# Antibody Fv interface with a gammaproteobacterial recombinase

The starting design was an antibody Fv set against helices and loops of a recombinase from Gammaproteobacteria. All complexes were modeled, so structures and binding outcomes alike are predictions rather than measurements.

Target: MNKADKARFDALTDQGCIVCRLVLSVWTPPDIHHLRSGVGMGQRSGHERTIPLCHTHHQGQWGIHAMGTRAWEAHFGYSEERLLTITNALLRGEQCEA

Starting design, numbered sequentially along each chain: VH: QVQLKESGPGLVAPSQSLSITCTVSGFSLTRYGVNWVRQPPGKGLEWLGMITGSGRTFYNSALKSRLSISKDNSKSQVFLKMNSLHTDDTARYYCARVKGPELDYWGQGTTLTVSS VL: DIQMTQSPASLSASVGETVTITCRASGNILSYLAWYQQKQGKSPQLLVYYASELADGVPSRFSGSGSGTQYSLKINSLQPEDFGSYYCQHIGSGPRTFGGGTKLEIK

A model of the two together, with the target as the first chain:
């Protein structure tokens, strides 16, 4: 993992879970989730296609890995791609308050 | 480790103002939010409001006109202020940390009595 | 604001029994619901979050379930330390209202 990737992951950690931020207006310690859209089974997207998700929204019972991408997006009202767009905007210093 | 402790005046006359301080340790107020909750004697829990890590505030709509929540990150303190007190405001007042949406750590609470 | 209707308001049960407490939301809360236990004279303690996730250190005899507007807390094989008050709370967006509480007393 290069310097740019580590800097991205550190910034995502500081940002907190993007679902908790947008839906609930709270900060929650996140994991780094590699987007599943556009990749095959068992494969991983690149480090630039990552979003911060807390355990509950990532791997827990209501997480994207437990529910599957389509059901999860329908449940929370955000696509992975939309969340990636918002995440990247926040990294550039565009405002989205938690 | 994570601790929250409320301190307040104990007894206040009707129509006066309340100020309660929540002092926290073991976590940063720049990330974690804090909720205020009260409980009248023998009754249930009532959510009052929240301040986020970034300083945004949210209030119980029925009490919003009388409530103000603020904080001082460098002193690790969160403040609850309530104006125009009634005897119905007699309660135990708690602060609690927000991790995710849930309240994972609570203070012991401090009792406010509103009496003439 | 979302209203949380909790029932029953009080419940008597014996050690070893199984009890269920229910909580109804006035609108869909998308499983953003927590359960708290409060023993007399103590602060509330988190039991369950996101409707069904057990908080750390909570015994497996506690379980939460439900979705949409209907939620339940089940306590299997009641122990003496389980008597006290229980509250649900909406923990989603908007005001984070509590249910009215359930007092669980020893029969």
């Amino acid at each position: 993992m290069n310097k740019a990737d580590k800097a991205r992951f550190d910034a995502l950690t500081d940002q907190g879970c993007i679902v908790c931020r947008l839906v609930l207006s709270v900060w929650t310690p996140p994991d780094i989730h590699h987007l599943r859209s556009g990749v095959g089974m068992g494969q991983r997207s690149g480090h630039e296609r990552t979003i911060p998700l807390c355990h509950t929204h990532h791997q827990g019972q209501w997480g994207i890995h437990a529910m599957g991408t389509r059901a999860w997006e329908a449940h929370f009202g955000y696509s992975e791609e939309r969340l990636l767009t918002i995440t990247n905007a926040l990294l550039r210093g565009e405002q989205c308050e938690a | 480790q994570v601790q929250l402790k409320e301190s307040g005046p104990g007894l206040v006359a009707p129509s006066q103002s309340l100020s309660i301080t929540c002092t926290v340790s073991g976590f940063s107020l720049t990330r974690y939010g804090v909720n205020w909750v009260r409980q009248p004697p023998g009754k249930g829990l009532e959510w009052l409001g929240m301040i986020t890590g970034s300083g945004r505030t949210f209030y119980n709509s029925a009490l919003k006109s009388r409530l103000s929540i603020s904080k001082d990150n460098s002193k690790s303190q969160v403040f609850l202020k309530m104006n125009s007190l009634h005897t119905d405001d007699t309660a135990r007042y708690y602060c609690a940390r927000v991790k995710g949406p849930e309240l994972d750590y609570w203070g012991q609470g401090t009792t406010l009595t509103v009496s003439s | 604001d979302i209203q949380m209707t909790q029932s029953p308001a009080s419940l008597s049960a014996s050690v070893g029994e199984t009890v269920t407490i229910t909580c109804r939301a006035s609108g869909n809360i998308l499983s953003y619901l927590a359960w708290y236990q409060q023993k007399q004279g103590k602060s509330p303690q988190l039991l369950v979050y996101y409707a069904s996730e057990l908080a750390d250190g909570v015994p497996s005899r506690f379980s939460g379930s439900g979705s949409g507007t209907q939620y339940s807390l089940k306590i299997n094989s009641l122990q003496p330390e389980d008597f006290g008050s229980y509250y649900c709370q909406h923990i989603g967006s908007g005001p984070r209202t509590f249910g009215g509480g359930t007092k669980l007393e020893i029969k």

The heavy chain covered target Leu24 through Thr28, and heavy-chain Arg31 formed a salt bridge with target Asp14. The light chain lay across target Val23, Leu24, Thr56, His57, Gln61, Trp62, His75 and Phe76.

## Around the target's tryptophans

The first trial changed heavy-chain Arg31 to Ile and light-chain Ser52 to Asn, and predicted affinity diminished greatly versus the start. Besides its salt bridge, the arginine had packed against target Trp27, while the serine had hydrogen-bonded to target Gln61. The variant could not be placed reliably, and neither edit could be blamed alone.

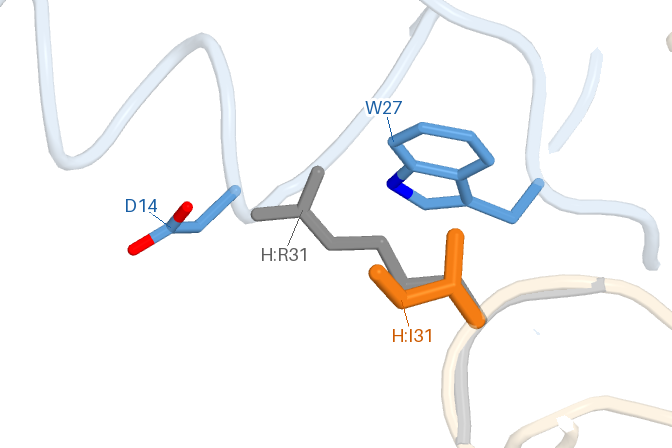
Heavy-chain Arg31 to Ile, overlaid on the earlier pose, with the old side chain gray, the new one orange and target Asp14 and Trp27 blue. The close-ups each come from a single predicted structure, whose polar contacts are dashed; the description keeps to bonds found in a majority of the models.

Changing heavy-chain Val98 to Ile and light-chain Ser31 to Ala improved predicted binding, and both edits were carried forward. The positions kept their respective partners, target Val26 and Trp62. Elsewhere, heavy-chain Tyr32 reached target Pro29 and light-chain Tyr50 left target His57. More hydrophobic side chains may have suited the nonpolar partners, though the edits' contributions were not separated.

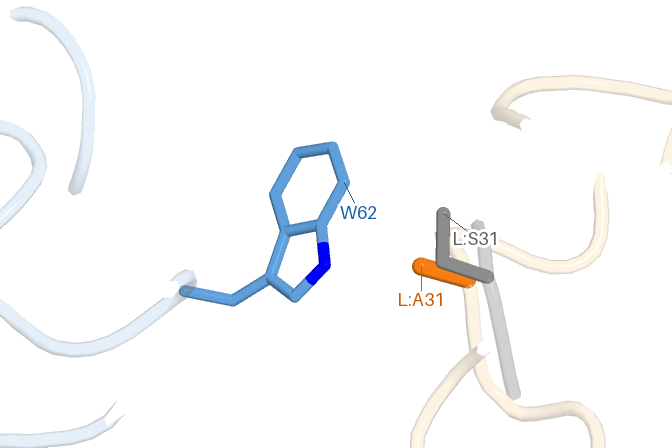
Light-chain Ser31 to Ala beside target Trp62.

With heavy-chain Tyr32 to Leu and heavy-chain Arg56 to Glu, modeled binding stayed about where it was, and neither edit was kept. Leucine still rested on target Trp27 but lost Pro29. The arginine had only grazed target Ser25 and glutamate found no lasting partner, which may explain why reversing the charge was tolerated.

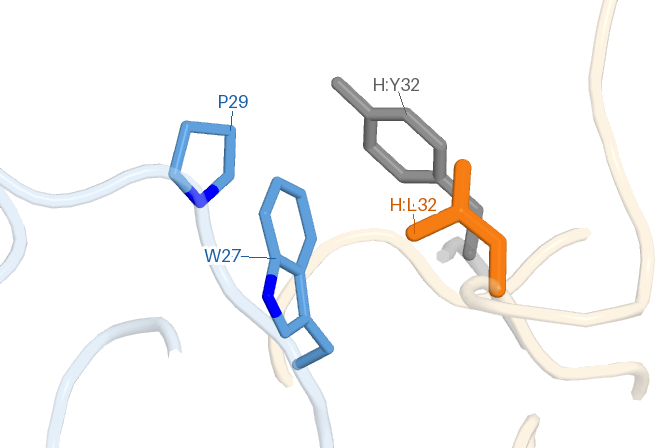
Heavy-chain Tyr32 to Leu near target Trp27 and Pro29.

## The middle of the interface

Predicted affinity after light-chain Tyr32 to Met stood far below that of the best design so far. The tyrosine had packed among target Val23, Leu24, His57 and Phe76 and hydrogen-bonded to His57. Methionine gave no dependable pose, probably because a flexible thioether replaces neither a broad ring nor its hydroxyl.

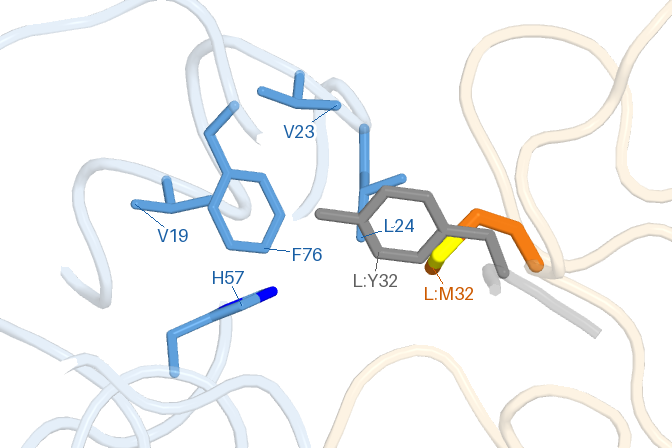
Light-chain Tyr32 to Met among target Val19, Val23, Leu24, His57 and Phe76.

For heavy-chain Gly100 to Asp, computed affinity was sharply diminished. The glycine backbone had hydrogen-bonded to target Thr28, whereas the variant's placement was uncertain. A charged side chain may have crowded this close approach or altered the loop's shape.

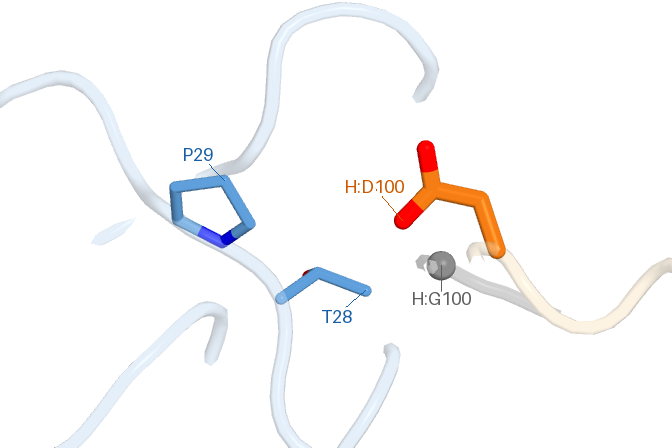
Heavy-chain Gly100 to Asp beside target Thr28 and Pro29.

## The CDR1 and CDR2 loops

Changing heavy-chain Ser54 to Arg and heavy-chain Arg56 to His had little effect on predicted binding, and the pair was not kept. The serine had no stable partner in the best design so far; its replacement lay against target Arg21, where like charges may have offset the added packing. Histidine gave up a faint contact with target Ser25.

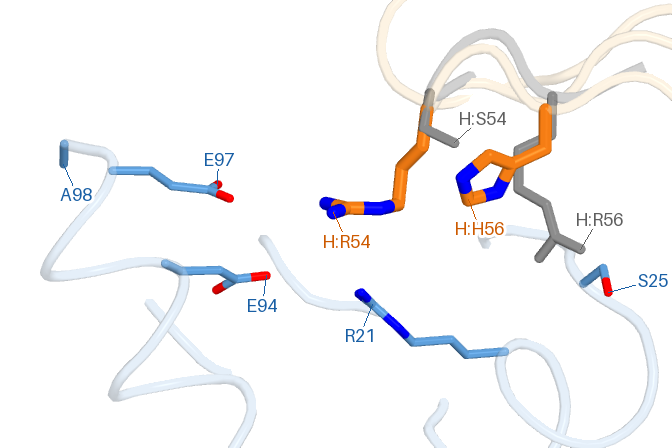
Heavy-chain Ser54 to Arg and Arg56 to His, with target Arg21, Ser25, Glu94, Glu97 and Ala98.

When it came to light-chain Leu30 to Phe and light-chain Tyr50 to Leu, modeled binding got much worse. Leu30 had met target His75 through packing and a backbone hydrogen bond. Tyr50 had hydrogen-bonded to the same histidine and leaned on target Thr56, Trp62 and Phe76. No reliable complex emerged to show which change of shape was responsible.

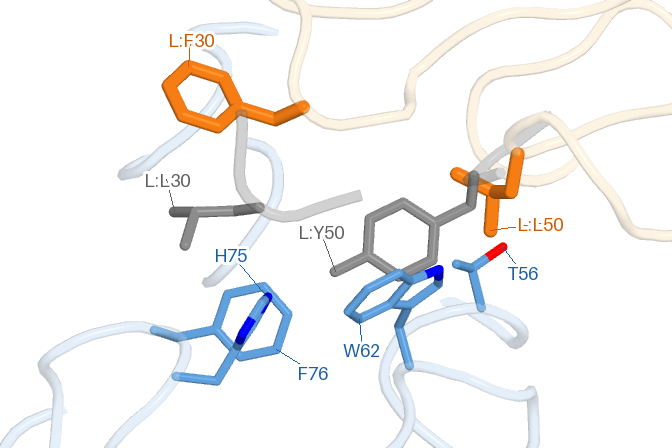
Light-chain Tyr50 to Leu and Leu30 to Phe, with target Thr56, Trp62, His75 and Phe76.

Expected affinity after heavy-chain Arg31 to Leu stood below that of the best design so far. Leucine preserved packing on target Trp27 but lost the salt bridge, hydrogen bond and packing with target Asp14. This suggested that the arginine's charged tip mattered beyond its hydrocarbon stem.

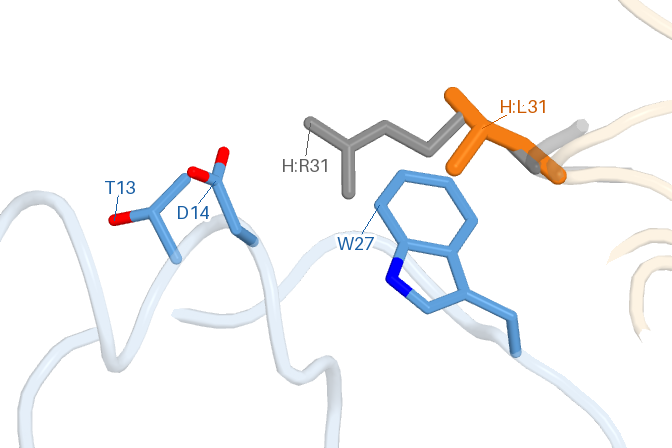
Heavy-chain Arg31 to Leu near target Thr13, Asp14 and Trp27.

For light-chain Leu30 to Tyr with light-chain Ala31 to Ser, predicted affinity dropped steeply. The old residues had rested on target His75 and Trp62 respectively, and the new ones could not be positioned with confidence. Both trials with an aromatic ring at light-chain position 30 fared badly, hinting at limited room, but each included another edit.

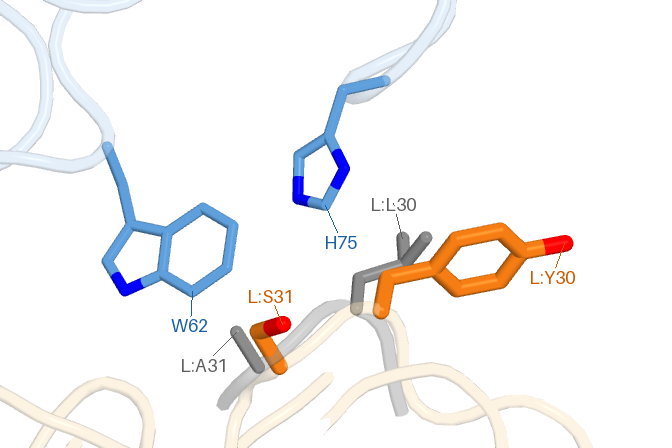
Light-chain Leu30 to Tyr and Ala31 to Ser beside target Trp62 and His75.

## Around target Thr56

Changing heavy-chain Lys99 to Gly and light-chain Tyr50 to Asp improved computed binding, and both edits were carried forward. The lysine had lacked a steady partner, while glycine brushed target Trp27, Thr28 and Pro29. Aspartate traded the tyrosine's wider contacts for a hydrogen bond to target Thr56, still packing against it, and the heavy-chain Gly100 backbone also bonded to that threonine. Together, the smaller residues may have let the loops settle around its hydroxyl.

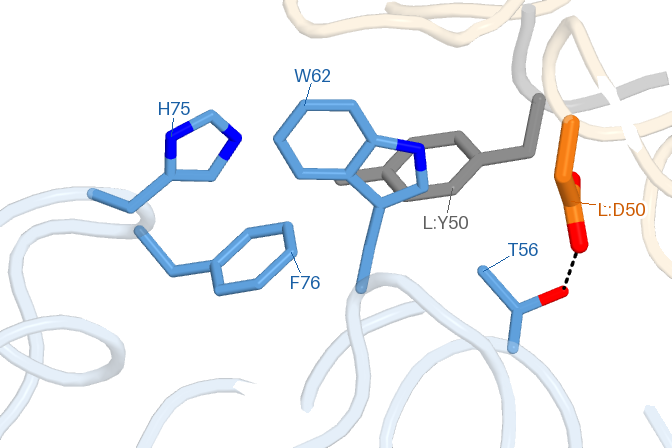
Light-chain Tyr50 to Asp with target Thr56, Trp62, His75 and Phe76.

With light-chain Ala31 to Ser and light-chain Asp50 to Tyr, both reversions, predicted binding got worse. Serine still packed on target Trp62 and tyrosine on target Thr56, but the threonine lost its hydrogen bonds to the aspartate and heavy-chain Gly100. That fitted a preference for polar partners there, although the serine could have contributed.

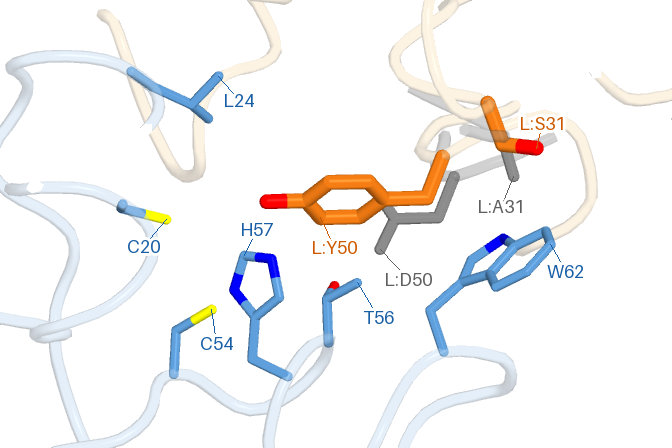
Light-chain Asp50 to Tyr and Ala31 to Ser, with target Cys20, Leu24, Cys54, Thr56, His57 and Trp62.

## CDR-H1 and the light-chain framework

Modeled affinity after heavy-chain Gly33 to Ala stood above that of the best design so far, and the edit was carried forward. Glycine had made no consistent contact, and alanine just reached target Val26. Heavy-chain Pro101 gained packing on target Thr56 as heavy-chain Gly100 lost its bond there. The methyl group may have filled a small gap or steadied the loop; the contacts alone did not settle it.

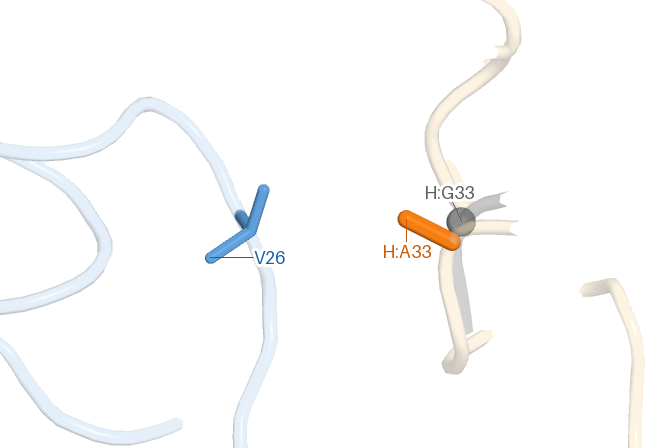
Heavy-chain Gly33 to Ala beside target Val26.

For heavy-chain Arg31 to Ser, predicted affinity was greatly diminished, and no trustworthy pose remained. Short and uncharged, serine could probably replace neither the salt bridge to target Asp14 nor the packing on target Trp27, which leucine had at least preserved.

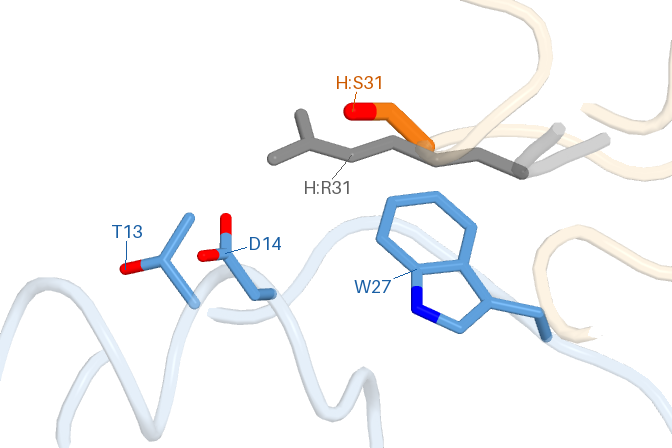
Heavy-chain Arg31 to Ser near target Thr13, Asp14 and Trp27.

Changing light-chain Tyr49 to Lys severely weakened computed binding. This framework tyrosine had packed against target His55, whereas lysine held no lasting contact. Light-chain hydrogen bonds from Leu30 to target His75 and from Glu53 to target Gln61 also disappeared, though light-chain Asp50 gained one to Gln61. The ring may therefore have helped seat the whole light chain.

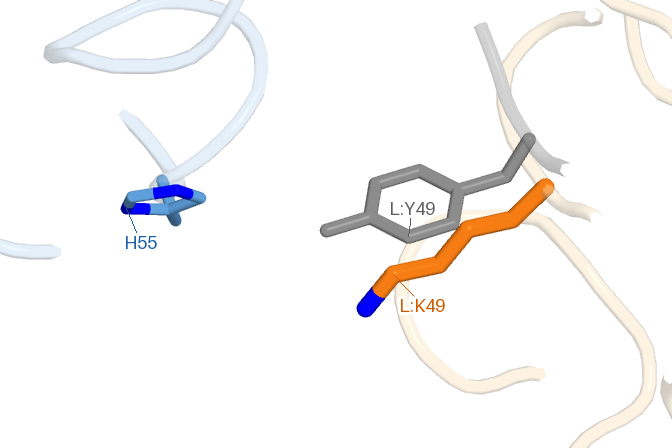
Light-chain Tyr49 to Lys beside target His55.

## The CDR3 loops and their surroundings

When it came to heavy-chain Gly100 to Asn and light-chain Ser52 to Leu, predicted binding got worse. Where glycine had grazed target Thr28, asparagine made a backbone hydrogen bond to target Thr56. Leucine exchanged the serine's hydrogen bond to target Gln61 for packing on Gln61 and Trp62. Heavy-chain Ile98 and Pro101 came away from target Val26 and Thr56 respectively, so either a shifted loop or the lost bond could have been costly.

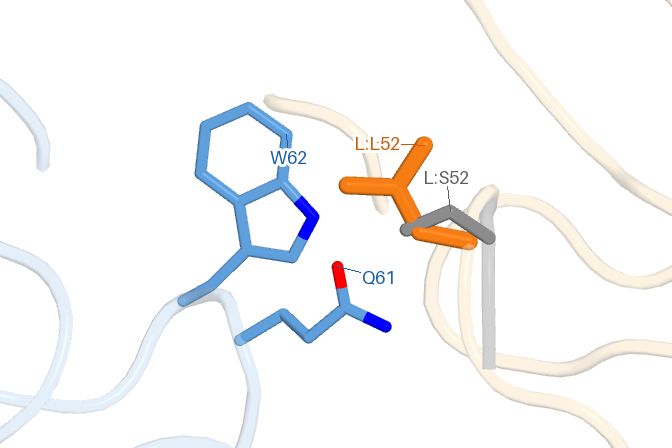
Light-chain Ser52 to Leu beside target Gln61 and Trp62.

Expected affinity after heavy-chain Ala33 to Ile and heavy-chain Pro101 to Ala stood far below that of the best design so far. Ala33 had skimmed target Val26, and Pro101 had packed on target Leu24 and Thr56. Without a credible pose, crowding by isoleucine could not be distinguished from loss of the rigid proline ring.

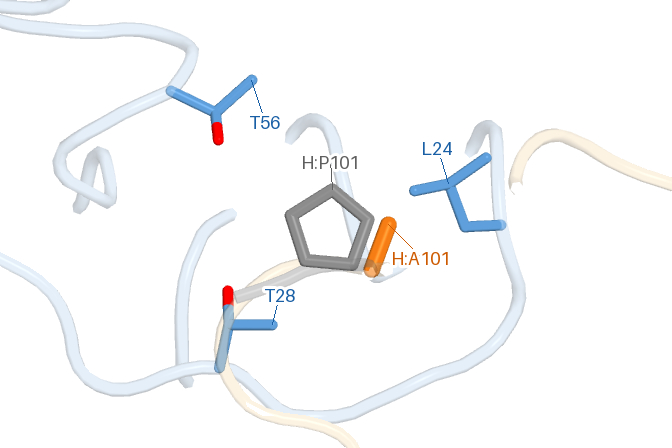
Heavy-chain Pro101 to Ala, overlaid on the earlier pose, with target Leu24, Thr28 and Thr56.

For light-chain Ser93 to Thr, predicted affinity was roughly retained, and the edit was not kept. Both residues hydrogen-bonded to the backbone of target Val23, consistent with their shared hydroxyl and with the extra methyl adding little.

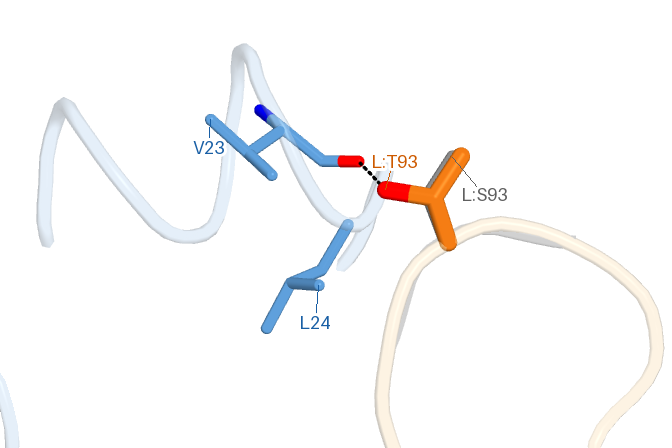
Light-chain Ser93 to Thr near target Val23 and Leu24.

Changing heavy-chain Gly100 to Leu weakened modeled binding. Leucine packed on target Thr28, which glycine had only brushed, but heavy-chain Ile98 lost target Val26 and heavy-chain Pro101 lost target Leu24 and Thr56. As the aspartate and asparagine variants also suggested, a side chain here seemed to disturb the loop's fit.

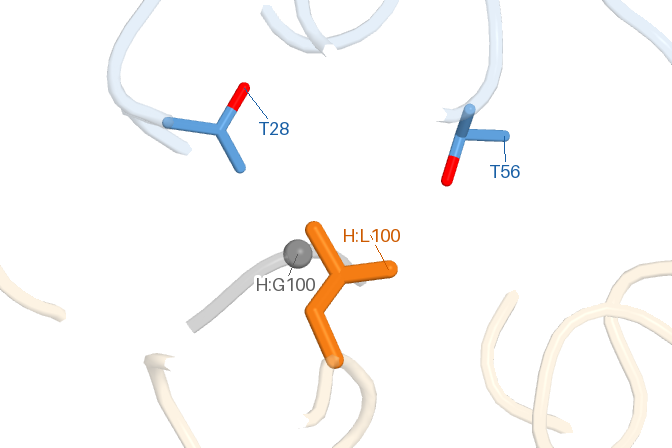
Heavy-chain Gly100 to Leu with target Thr28 and Thr56.

## The whole interface

The best design overall carried heavy-chain Gly33 to Ala, Val98 to Ile and Lys99 to Gly, with light-chain Ser31 to Ala and Tyr50 to Asp. Its predicted binding was far better than the start's, and its interface was modeled with confidence.

Final design: VH: QVQLKESGPGLVAPSQSLSITCTVSGFSLTRYAVNWVRQPPGKGLEWLGMITGSGRTFYNSALKSRLSISKDNSKSQVFLKMNSLHTDDTARYYCARIGGPELDYWGQGTTLTVSS VL: DIQMTQSPASLSASVGETVTITCRASGNILAYLAWYQQKQGKSPQLLVYDASELADGVPSRFSGSGSGTQYSLKINSLQPEDFGSYYCQHIGSGPRTFGGGTKLEIK

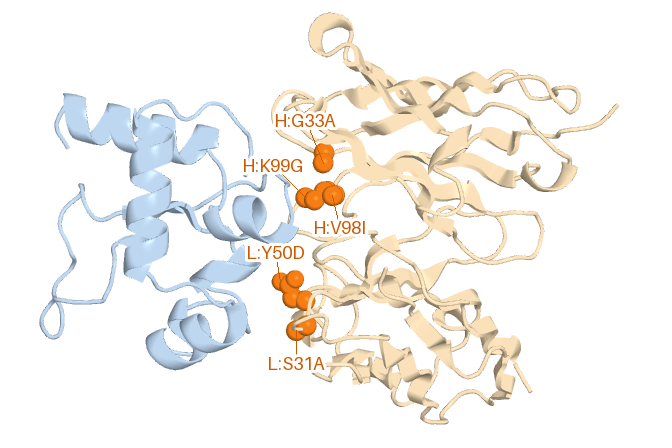
The final complex, with the target pale blue, the binder pale orange and side chains that differ from the start as orange spheres.

The predictions favored an interface anchored by heavy-chain Arg31, offering positive charge to target Asp14 and a long stem to Trp27, and by aromatic rings: light-chain Tyr32 against target Leu24, His57 and Phe76, and light-chain Tyr49 against target His55. They also favored small residues near target Val26 and Thr28, namely heavy-chain Ala33 and Gly100.

Paired edits gave less certain support to nonpolar heavy-chain Ile98 and Pro101 and light-chain Leu30 and Ala31, to a compact heavy-chain Gly99, and to short hydrogen-bonding side chains at light-chain positions 50 and 52, facing target Thr56 and Gln61. Heavy-chain positions 32, 54 and 56 and light-chain position 93 appeared tolerant of the edits tried. The predictions argued against removing the anchoring charge, replacing the anchoring rings or adding a side chain at heavy-chain position 100, even one that made a new contact of its own.